# Designing a helical minibinder against Mobilization protein

The site on Mobilization protein poses a problem of mixed chemistry. Its helices expose aliphatic and aromatic side chains, interspersed with charged groups and bordered by polar loops. A binder has to cover the nonpolar surface closely while leaving the polar groups with either a partner or access to water.

Target sequence: MNRYNRKTAKWQQQNKEEQKMNKTEFIKARCTSEEKQRIKSKAESAGRKFSDYCREILLNGEVTAVPKMTDNEREAIAILQHTGRFYGQVSNLIKVKDERWVHITKNLSLCAKEAFKRFYNPHFRVDDEIYKVLNLKRDDR

Starting design, a two-helix minibinder of 68 residues: SPSIKEKGMIEALRIVIAELEIVKKKLQQLLEEDEEAGDEDLEETIKQLRKAIRTAKSLISRAKKLTQ

Here is the predicted structure of the unmutated complex.
């Protein structure tokens, strides 16, 4: 028996024991390579095996349901959607006056995208850099 | 205490307010420095920004009042 056969047998033994003790079914979901890498990094940071981390998050985590919108939420969405129009108007008004507005408009568009993500996702954490750029303090917990 | 959805709406609106204030201040600076025609478009855009900011602040106030 050579070295490769011993390693293969050990690997098969470990897989059998894990499956035998607790788990008989599989959960499958398609994701992008970036998504898989991000989940893998989170598992590593938590000191957990990938499958254990995924199972624990699925069992204990929450997914935000698509909410029925209140009137306040509709008004808020309207303002969020109007930010693109204001940036377009600003670009038209200043396109010949200050080239630095290209960078400002791009940064503000990124900030608006973060605001949209925060609005729709209760687990989304807005990047600290957004608060720094806007000179804004985080709210109370 | 405020709901998870209300906290998200408030935070998103605070971010947008800060963005719109930055844009408004820049346009006000251009209005002060403008030696050319076209002040009417600048003034109208500033008016629209002011209205949007006021509305967003009102929404935050209403959301906080409901959670108190």
């Amino acid at each position: 028996m050579n070295r490769y056969n011993r390693k293969t047998a050990k690997w098969q033994q470990q897989n059998k024991e894990e499956q035998k003790m607790n788990k008989t079914e599989f959960i499958k979901a398609r994701c992008t390579s970036e998504e898989k890498q991000r989940i893998k990094s989170k598992a590593e940071s938590a000191g957990r095996k990938f499958s254990d981390y995924c199972r624990e998050i699925l069992l204990n985590g929450e997914v935000t349901a698509v909410p029925k919108m209140t009137d306040n939420e509709r008004e808020a969405i309207a303002i969020l959607q109007h930010t693109g129009r204001f940036y377009g108007q600003v670009s038209n008004l200043i396109k010949v006056k200050d080239e630095r507005w290209v960078h400002i408009t791009k940064n503000l568009s990124l900030c608006a995208k973060e605001a949209f993500k925060r609005f729709y996702n209760p687990h989304f954490r807005v990047d600290d850099e957004i608060y720094k750029v806007l000179n804004l303090k985080r709210d109370d917990r | 205490s405020p709901s998870i959805k209300e906290k998200g709406m408030i935070e998103a609106l605070r971010i947008v307010i800060a963005e719109l204030e930055i844009v408004k201040k820049k346009l006000q600076q251009l209005l002060e420095e403008d030696e050319e025609a076209g002040d009417e478009d600048l003034e109208e855009t500033i008016k629209q920004l002011r209205k949007a900011i006021r509305t967003a602040k009102s929404l935050i106030s209403r959301a906080k009042k409901l959670t108190q």

All structures and outcomes here come from computer prediction, and none has been tested in the laboratory. Each round applies a pair of mutations to the parent sequence, meaning the best design so far, and is judged against it. Mutations are always in the binder, and every residue cited with a number above 68 is the target's.

## Round 1: L13W/L49M

With L13W/L49M, the modelled interface deteriorates sharply. In binder helix 1, L13 rests against target A76, and the tryptophan extends to I79 as well, but binder M9 loses touch with N72 and A76. In helix 2, M49 meets target F86 just as leucine does. The bulky indole may be displacing its neighbour, although the methionine could also contribute.

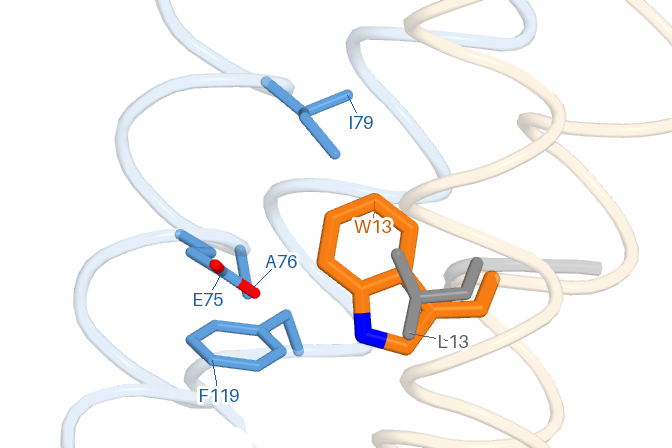
L13W near target E75, A76, I79 and F119, with the old side chain in gray, the new one in orange and target residues in blue. In every panel, a dashed line is a polar contact in that particular model; some don't hold up in repeat predictions, and the text doesn't count them.

## Round 2: L42I/Q48K

L42I/Q48K ranks about level with the parent sequence, which is retained. Both positions are in helix 2. Leucine 42 lies against target L93, whereas isoleucine only grazes L93 and K97. Lysine keeps the contact that Q48 makes with target F86, plausibly because either side chain can lay its methylene groups against the ring.

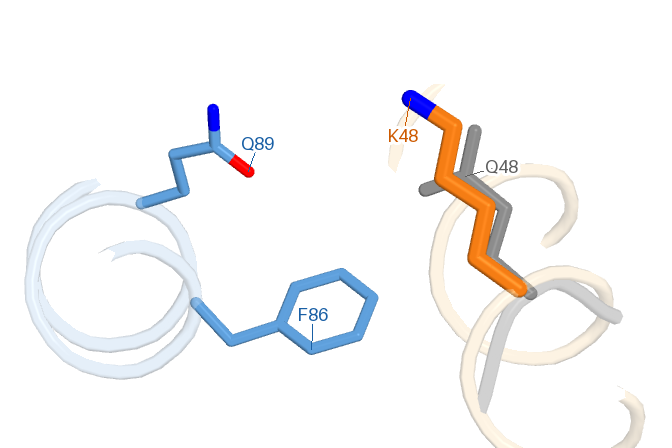
Q48K with target F86 and Q89.

## Round 3: E11L/T45L

The E11L/T45L variant ranks lower. E11, in helix 1, forms salt bridges with target R118 and R138 and a hydrogen bond to Y131. Leucine keeps only nonpolar contact with R118 and Y131. In helix 2, L45 reaches target Q89 and V90 in addition to L93, but this wider coverage apparently fails to make up for the missing polar network.

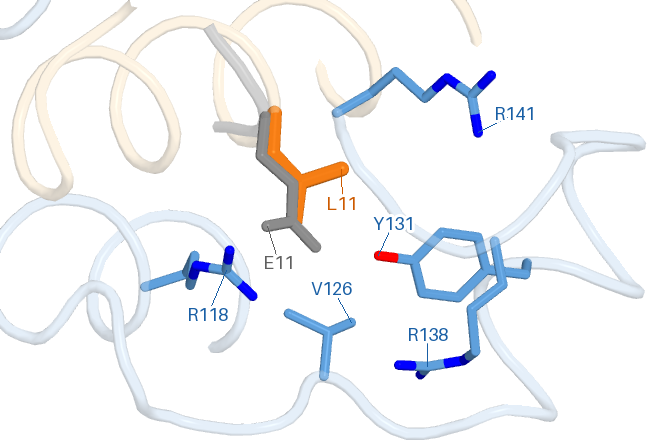
E11L among target R118, V126, Y131, R138 and R141.

## Round 4: E11I/E19K

E11I/E19K ranks far lower, and the binder can no longer be placed reliably. In the parent sequence, E19 of helix 1 hydrogen-bonds to target Y87 and the A112 backbone, surrounded by L108, C111 and L134. Lysine would put a long cation into that largely nonpolar space, while isoleucine removes the carboxylate at position 11. Either could be responsible.

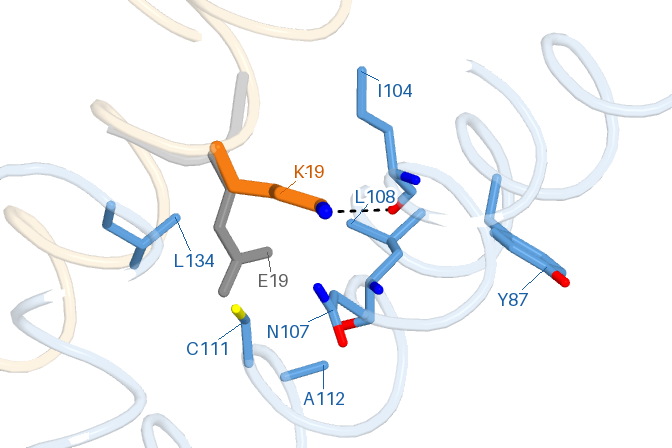
E19K with target Y87, I104, N107, L108, C111, A112 and L134.

## Round 5: K7L/E19Q

K7L/E19Q leaves the modelled interface essentially unchanged, and the parent sequence stays. Position 7 in helix 1 only skims target R118 with either side chain. Q19 gives up the hydrogen bonds to target Y87 and A112, instead contacting L108 and bonding to its backbone. This suggests that the negative charge at position 19 is dispensable.

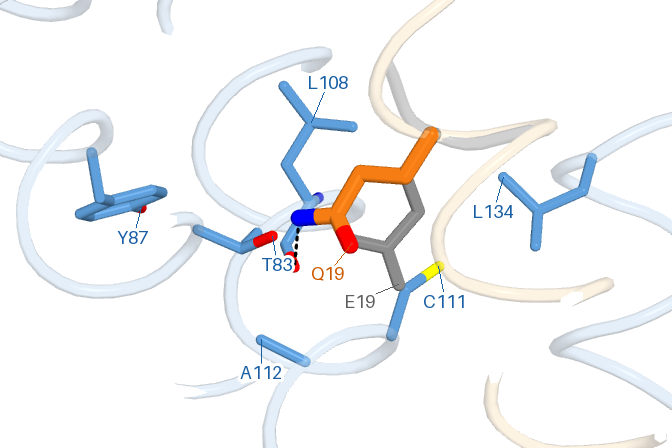
E19Q with target T83, Y87, L108, C111, A112 and L134.

## Round 6: I10L/A18L

A large deterioration follows I10L/A18L, both in helix 1. Position 10 has no consistent target contact before or after. A18 nestles against target L134 and L136, and the larger leucine retains only L136, while binder A12 loses F119. One reading is that position 18 has little spare room, so that extra bulk shifts the helix.

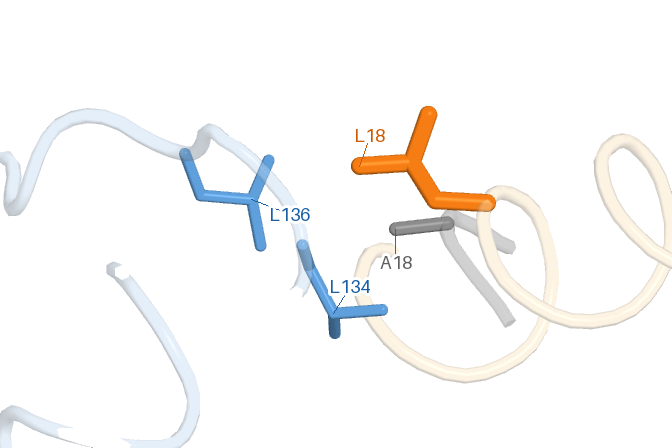
A18L beside target L134 and L136.

## Round 7: A18D/K26D

A18D/K26D ranks far below the parent sequence, and the binder adopts a different pose. A18 loses its contact with target L134 and L136, and K26, further along helix 1, loses W101. Neither aspartate finds a stable partner. A short carboxylate is probably a poor match both for the leucines and for an indole that lysine's long chain can lie against.

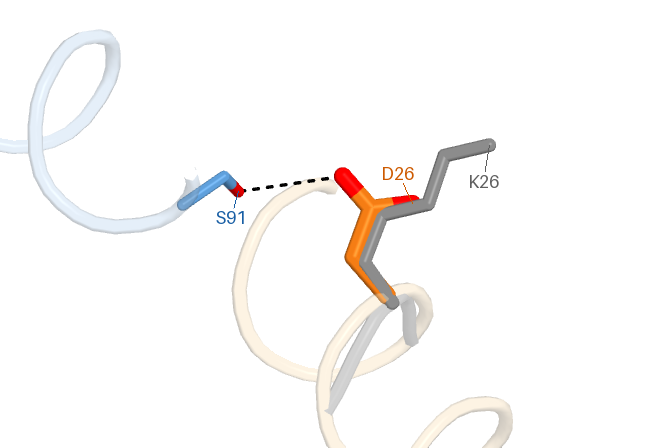
K26D and target S91, with the old binder laid onto the new pose.

## Round 8: A12G/R14N

The modelled interface deteriorates with A12G/R14N. The methyl group of A12 in helix 1 fits against target A115 and F119, whereas glycine scarcely reaches A115. R14 hydrogen-bonds to the backbone of target K137, and the shorter asparagine merely brushes L136. Both losses could matter, as could glycine's tendency to loosen a helix.

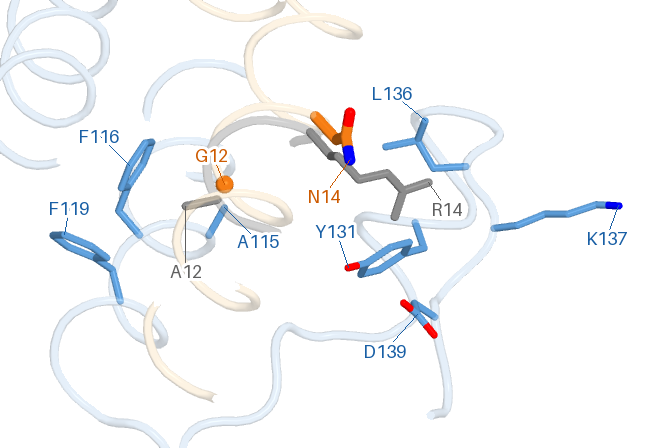
R14N and A12G with target A115, F116, F119, Y131, L136, K137 and D139.

## Round 9: G8D/L13R

For G8D/L13R the ranking drops steeply, with no dependable binding geometry. In the parent sequence, G8 of helix 1 passes close to target R118 and F119, and L13 covers A76. Aspartate may crowd a spot that has held no side chain, and arginine brings charge to a nonpolar contact, but their effects cannot be separated.

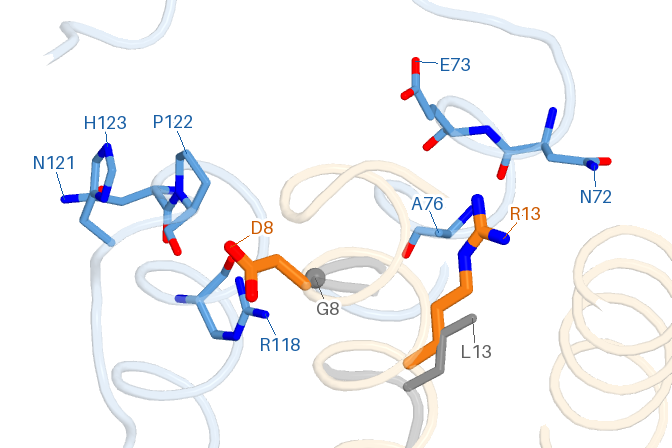
G8D and L13R laid onto the earlier design's pose, with target N72, E73, A76, R118, N121, P122 and H123.

## Round 10: A18I/V23T

A18I/V23T ranks much lower, and its position on the target is uncertain. Isoleucine places a branched side chain where alanine meets target L134 and L136. Threonine is about the size of V23 in helix 1, but introduces a hydroxyl where valine touches target Y87 and V90. Crowding and the cost of burying a polar group are both possible causes.

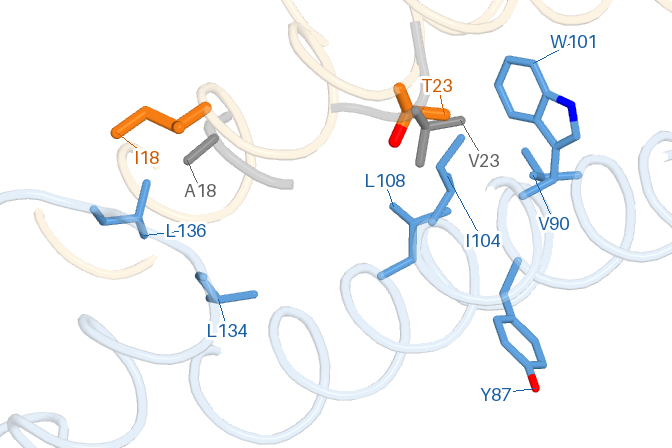
V23T and A18I with target Y87, V90, W101, I104, L108, L134 and L136.

## Round 11: G8Y/A12L

G8Y/A12L causes a severe deterioration, leaving no trustworthy model of the complex. These positions are one helical turn apart and face target A115, R118 and F119 in the parent sequence. Enlarging both probably prevents helix 1 from approaching closely enough.

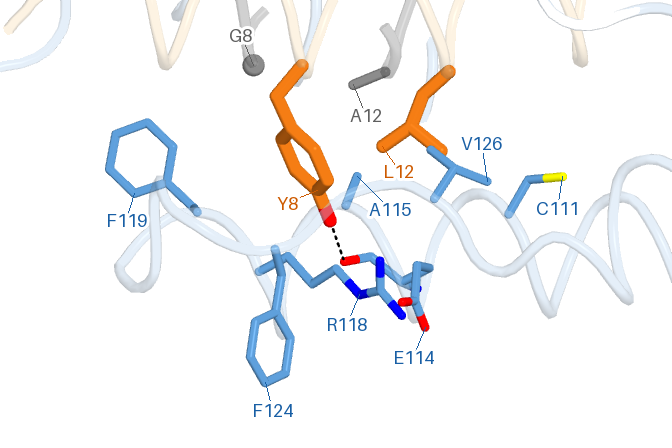
G8Y and A12L with target C111, E114, A115, R118, F119, F124 and V126.

## Round 12: E19S/L20H

With E19S/L20H, the modelled interface improves, and this variant becomes the parent sequence. Serine keeps the hydrogen bond to target Y87 and withdraws from L108, C111, A112 and L134. Next to it in helix 1, L20 has only marginal contact with target F86, whereas histidine sits against T83 and Y87 and hydrogen-bonds to the tyrosine.

The gain may come from removing a partly buried charge, from the histidine's new contacts, or from both. The similar ranking of the Q19 variant in round 5 hints that charge removal is not the whole explanation.

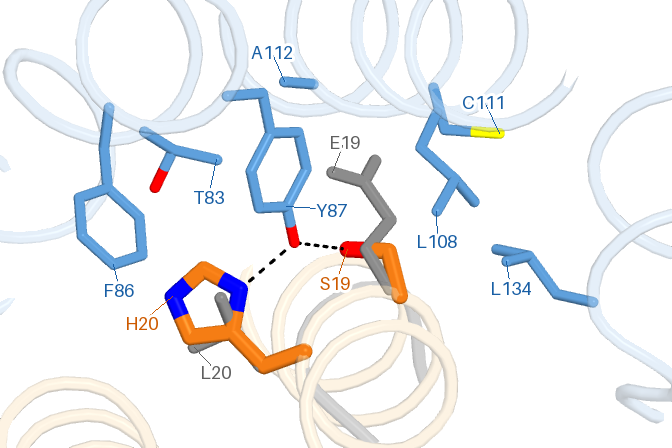
E19S and L20H with target T83, F86, Y87, L108, C111, A112 and L134.

## Round 13: S19D/K26R

S19D/K26R ranks below the new parent sequence. Aspartate still hydrogen-bonds to target Y87, but returns a negative charge to the vicinity of L108. K26 in this parent lies against target W101 and forms a salt bridge with D98. Arginine preserves both but comes close to the like-charged R100. Burial of the acid and repulsion of the arginine could each contribute.

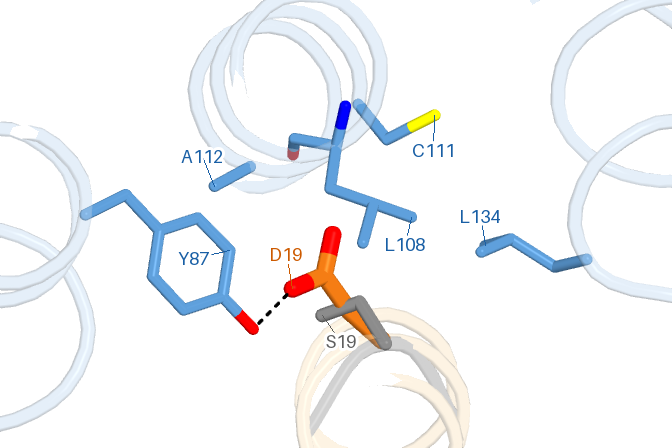
S19D with target Y87, L108, C111, A112 and L134.

## Round 14: E11V/L59E

E11V/L59E makes the modelled interface deteriorate. Valine touches target R118 and D140 but cannot reproduce the salt bridges and hydrogen bond of E11. In helix 2, L59 covers target N72, E75 and A76. Glutamate there hydrogen-bonds to N72, yet leaves A76 and puts an acid beside E75. Binder R62 also loses its bonds to N72 and E75, so polar interactions suffer at both sites.

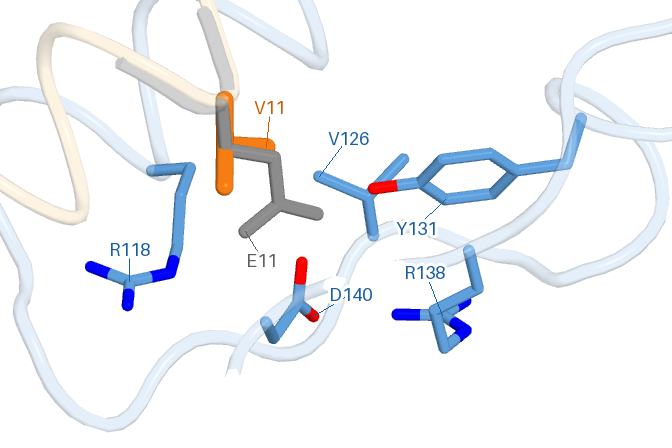
E11V among target R118, V126, Y131, R138 and D140.

## Round 15: L42I/T45A

L42I/T45A ranks higher and is carried forward as the parent sequence. Isoleucine again trades leucine's contact with target L93 for a glancing one. Alanine keeps the contact with F86 that T45 has in the outgoing parent, and binder L27 gains target V90.

These small changes do not clearly explain the improvement. Alanine favors helices more than threonine does and may steady helix 2. Round 2, where L42I accompanies no gain, points tentatively to T45A, but neither mutation is tested alone.

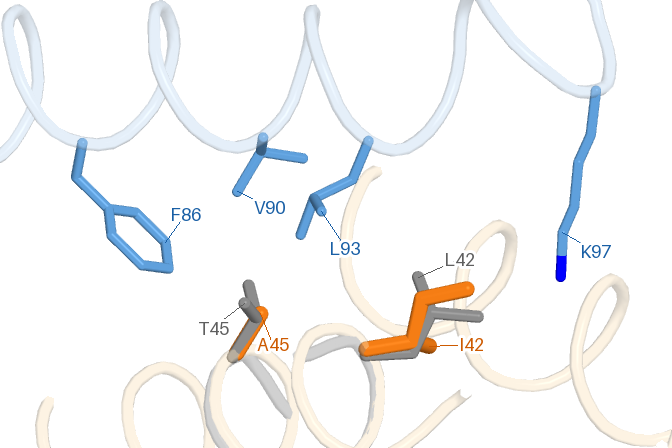
T45A and L42I with target F86, V90, L93 and K97.

## Round 16: A12W/I15V

The ranking falls a long way with A12W/I15V. A12 now sits among target L80, A115 and F119. Tryptophan reaches A76 and F116 but loses F119. One turn along helix 1, shortening I15 to valine sacrifices target C111 and V126 while picking up I130. The pair may overfill one hollow and underfill the next.

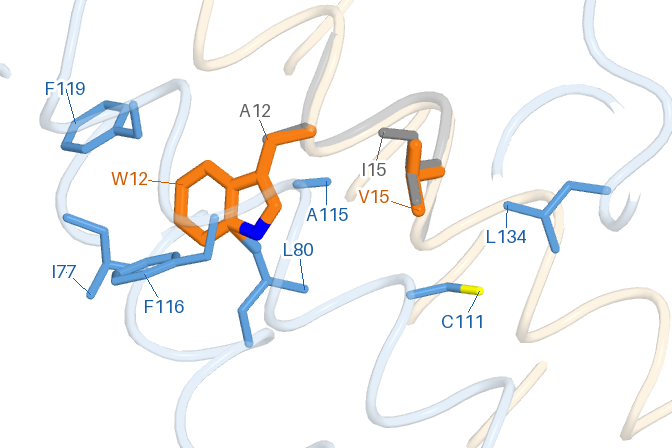
I15V and A12W with target I77, L80, C111, A115, F116, F119 and L134.

## Round 17: A12V/I42L

A12V/I42L ranks lower, although leucine 42 regains target L93. Valine 12 keeps L80 and F119 but exchanges A115 for R118. Elsewhere in helix 1, I15 loses target C111 and V23 loses V90. Even modest extra bulk at position 12 seems to shift the helix, though the reversion at 42 may share the responsibility.

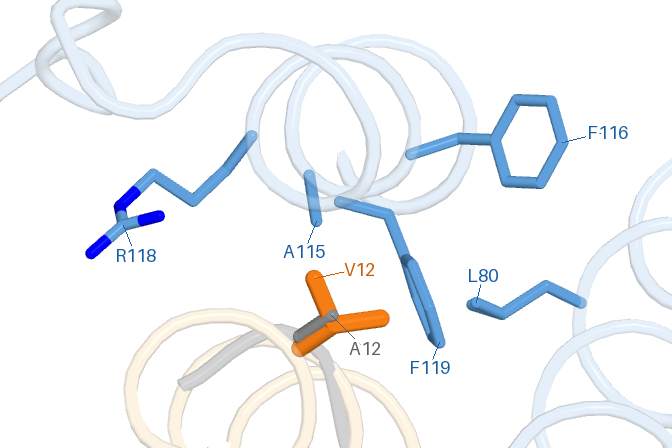
A12V with target L80, A115, F116, R118 and F119.

## Round 18: E11K/K26P

Under E11K/K26P, the modelled interface deteriorates greatly. Lysine 11 finds a salt bridge with target D140, but forfeits the glutamate's network and brings positive charge next to R118. Proline 26 still touches target I94 and W101, without the salt bridge to D98. It also lacks the backbone NH needed for regular hydrogen bonding and probably distorts helix 1.

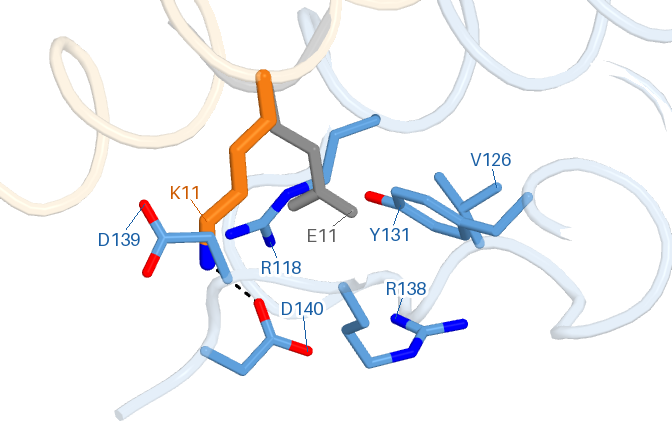
E11K among target R118, V126, Y131, R138, D139 and D140.

## Round 19: A18L/A56P

A18L/A56P ranks lower than the parent sequence. As in round 6, leucine 18 holds target L136 and loses L134, and this time binder R14 also loses its bond to the K137 backbone. Proline 56 makes fuller contact with target I79 than alanine does, but may strain helix 2.

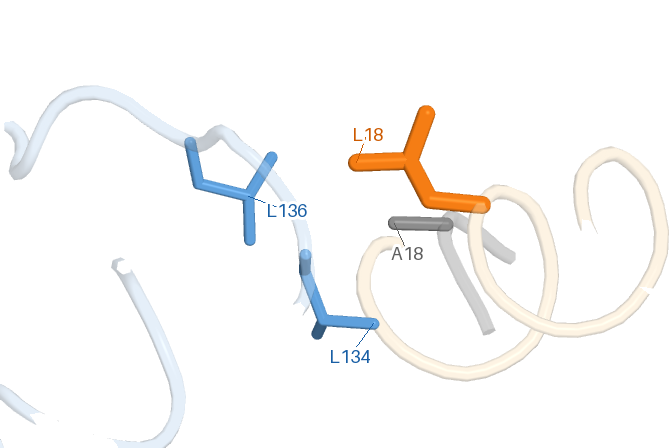
A18L next to target L134 and L136.

## The resulting design

The best design is the round 15 variant, carrying E19S/L20H/L42I/T45A. It ranks far above the starting design, and its interface is predicted with confidence.

Final sequence: SPSIKEKGMIEALRIVIASHEIVKKKLQQLLEEDEEAGDEDIEEAIKQLRKAIRTAKSLISRAKKLTQ

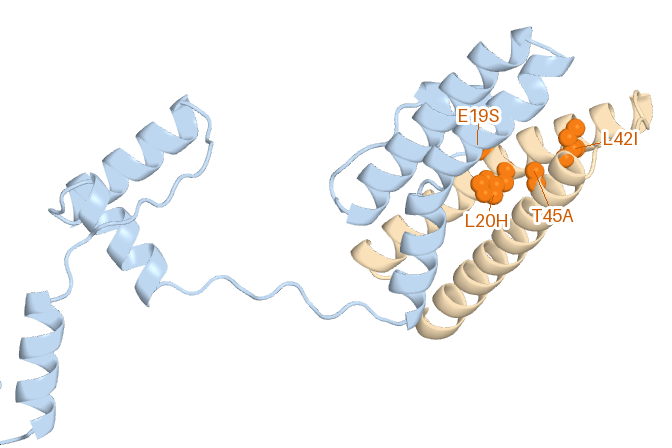
The whole final complex, with the target in pale blue, the binder in pale orange and side chains that differ from the start as orange spheres.

## What the predictions favor at this site

Because mutations come in pairs, preferences at single positions are inferences, strongest where several variants agree.

Helix 1 carries most of the modelled interface. The predictions favor an acid at binder position 11, facing target R118, R138 and Y131, and alanine at both 12 and 18. Every variant replacing one of these ranks lower, and so does each variant that enlarges G8. Binder M9, L13, I15, V23, L27 and L30 provide the nonpolar contacts around them. Around target Y87, the favored combination is a small neutral hydrogen-bonding residue at 19 with histidine at 20. Lysine suits position 26, where its chain meets target W101 and its charge meets D98.

On helix 2, the favored design sets A45, Q48 and L49 against target F86, with isoleucine at 42 and leucine at 59. Binder R62 pairs with target E75, while the loop residues D34 and D39 pair with K97.

The predictions argue against bulk at positions 8, 12 and 18, charge at the nonpolar contacts of 13 and 18, a positive or purely hydrophobic residue at 11, and proline within either helix.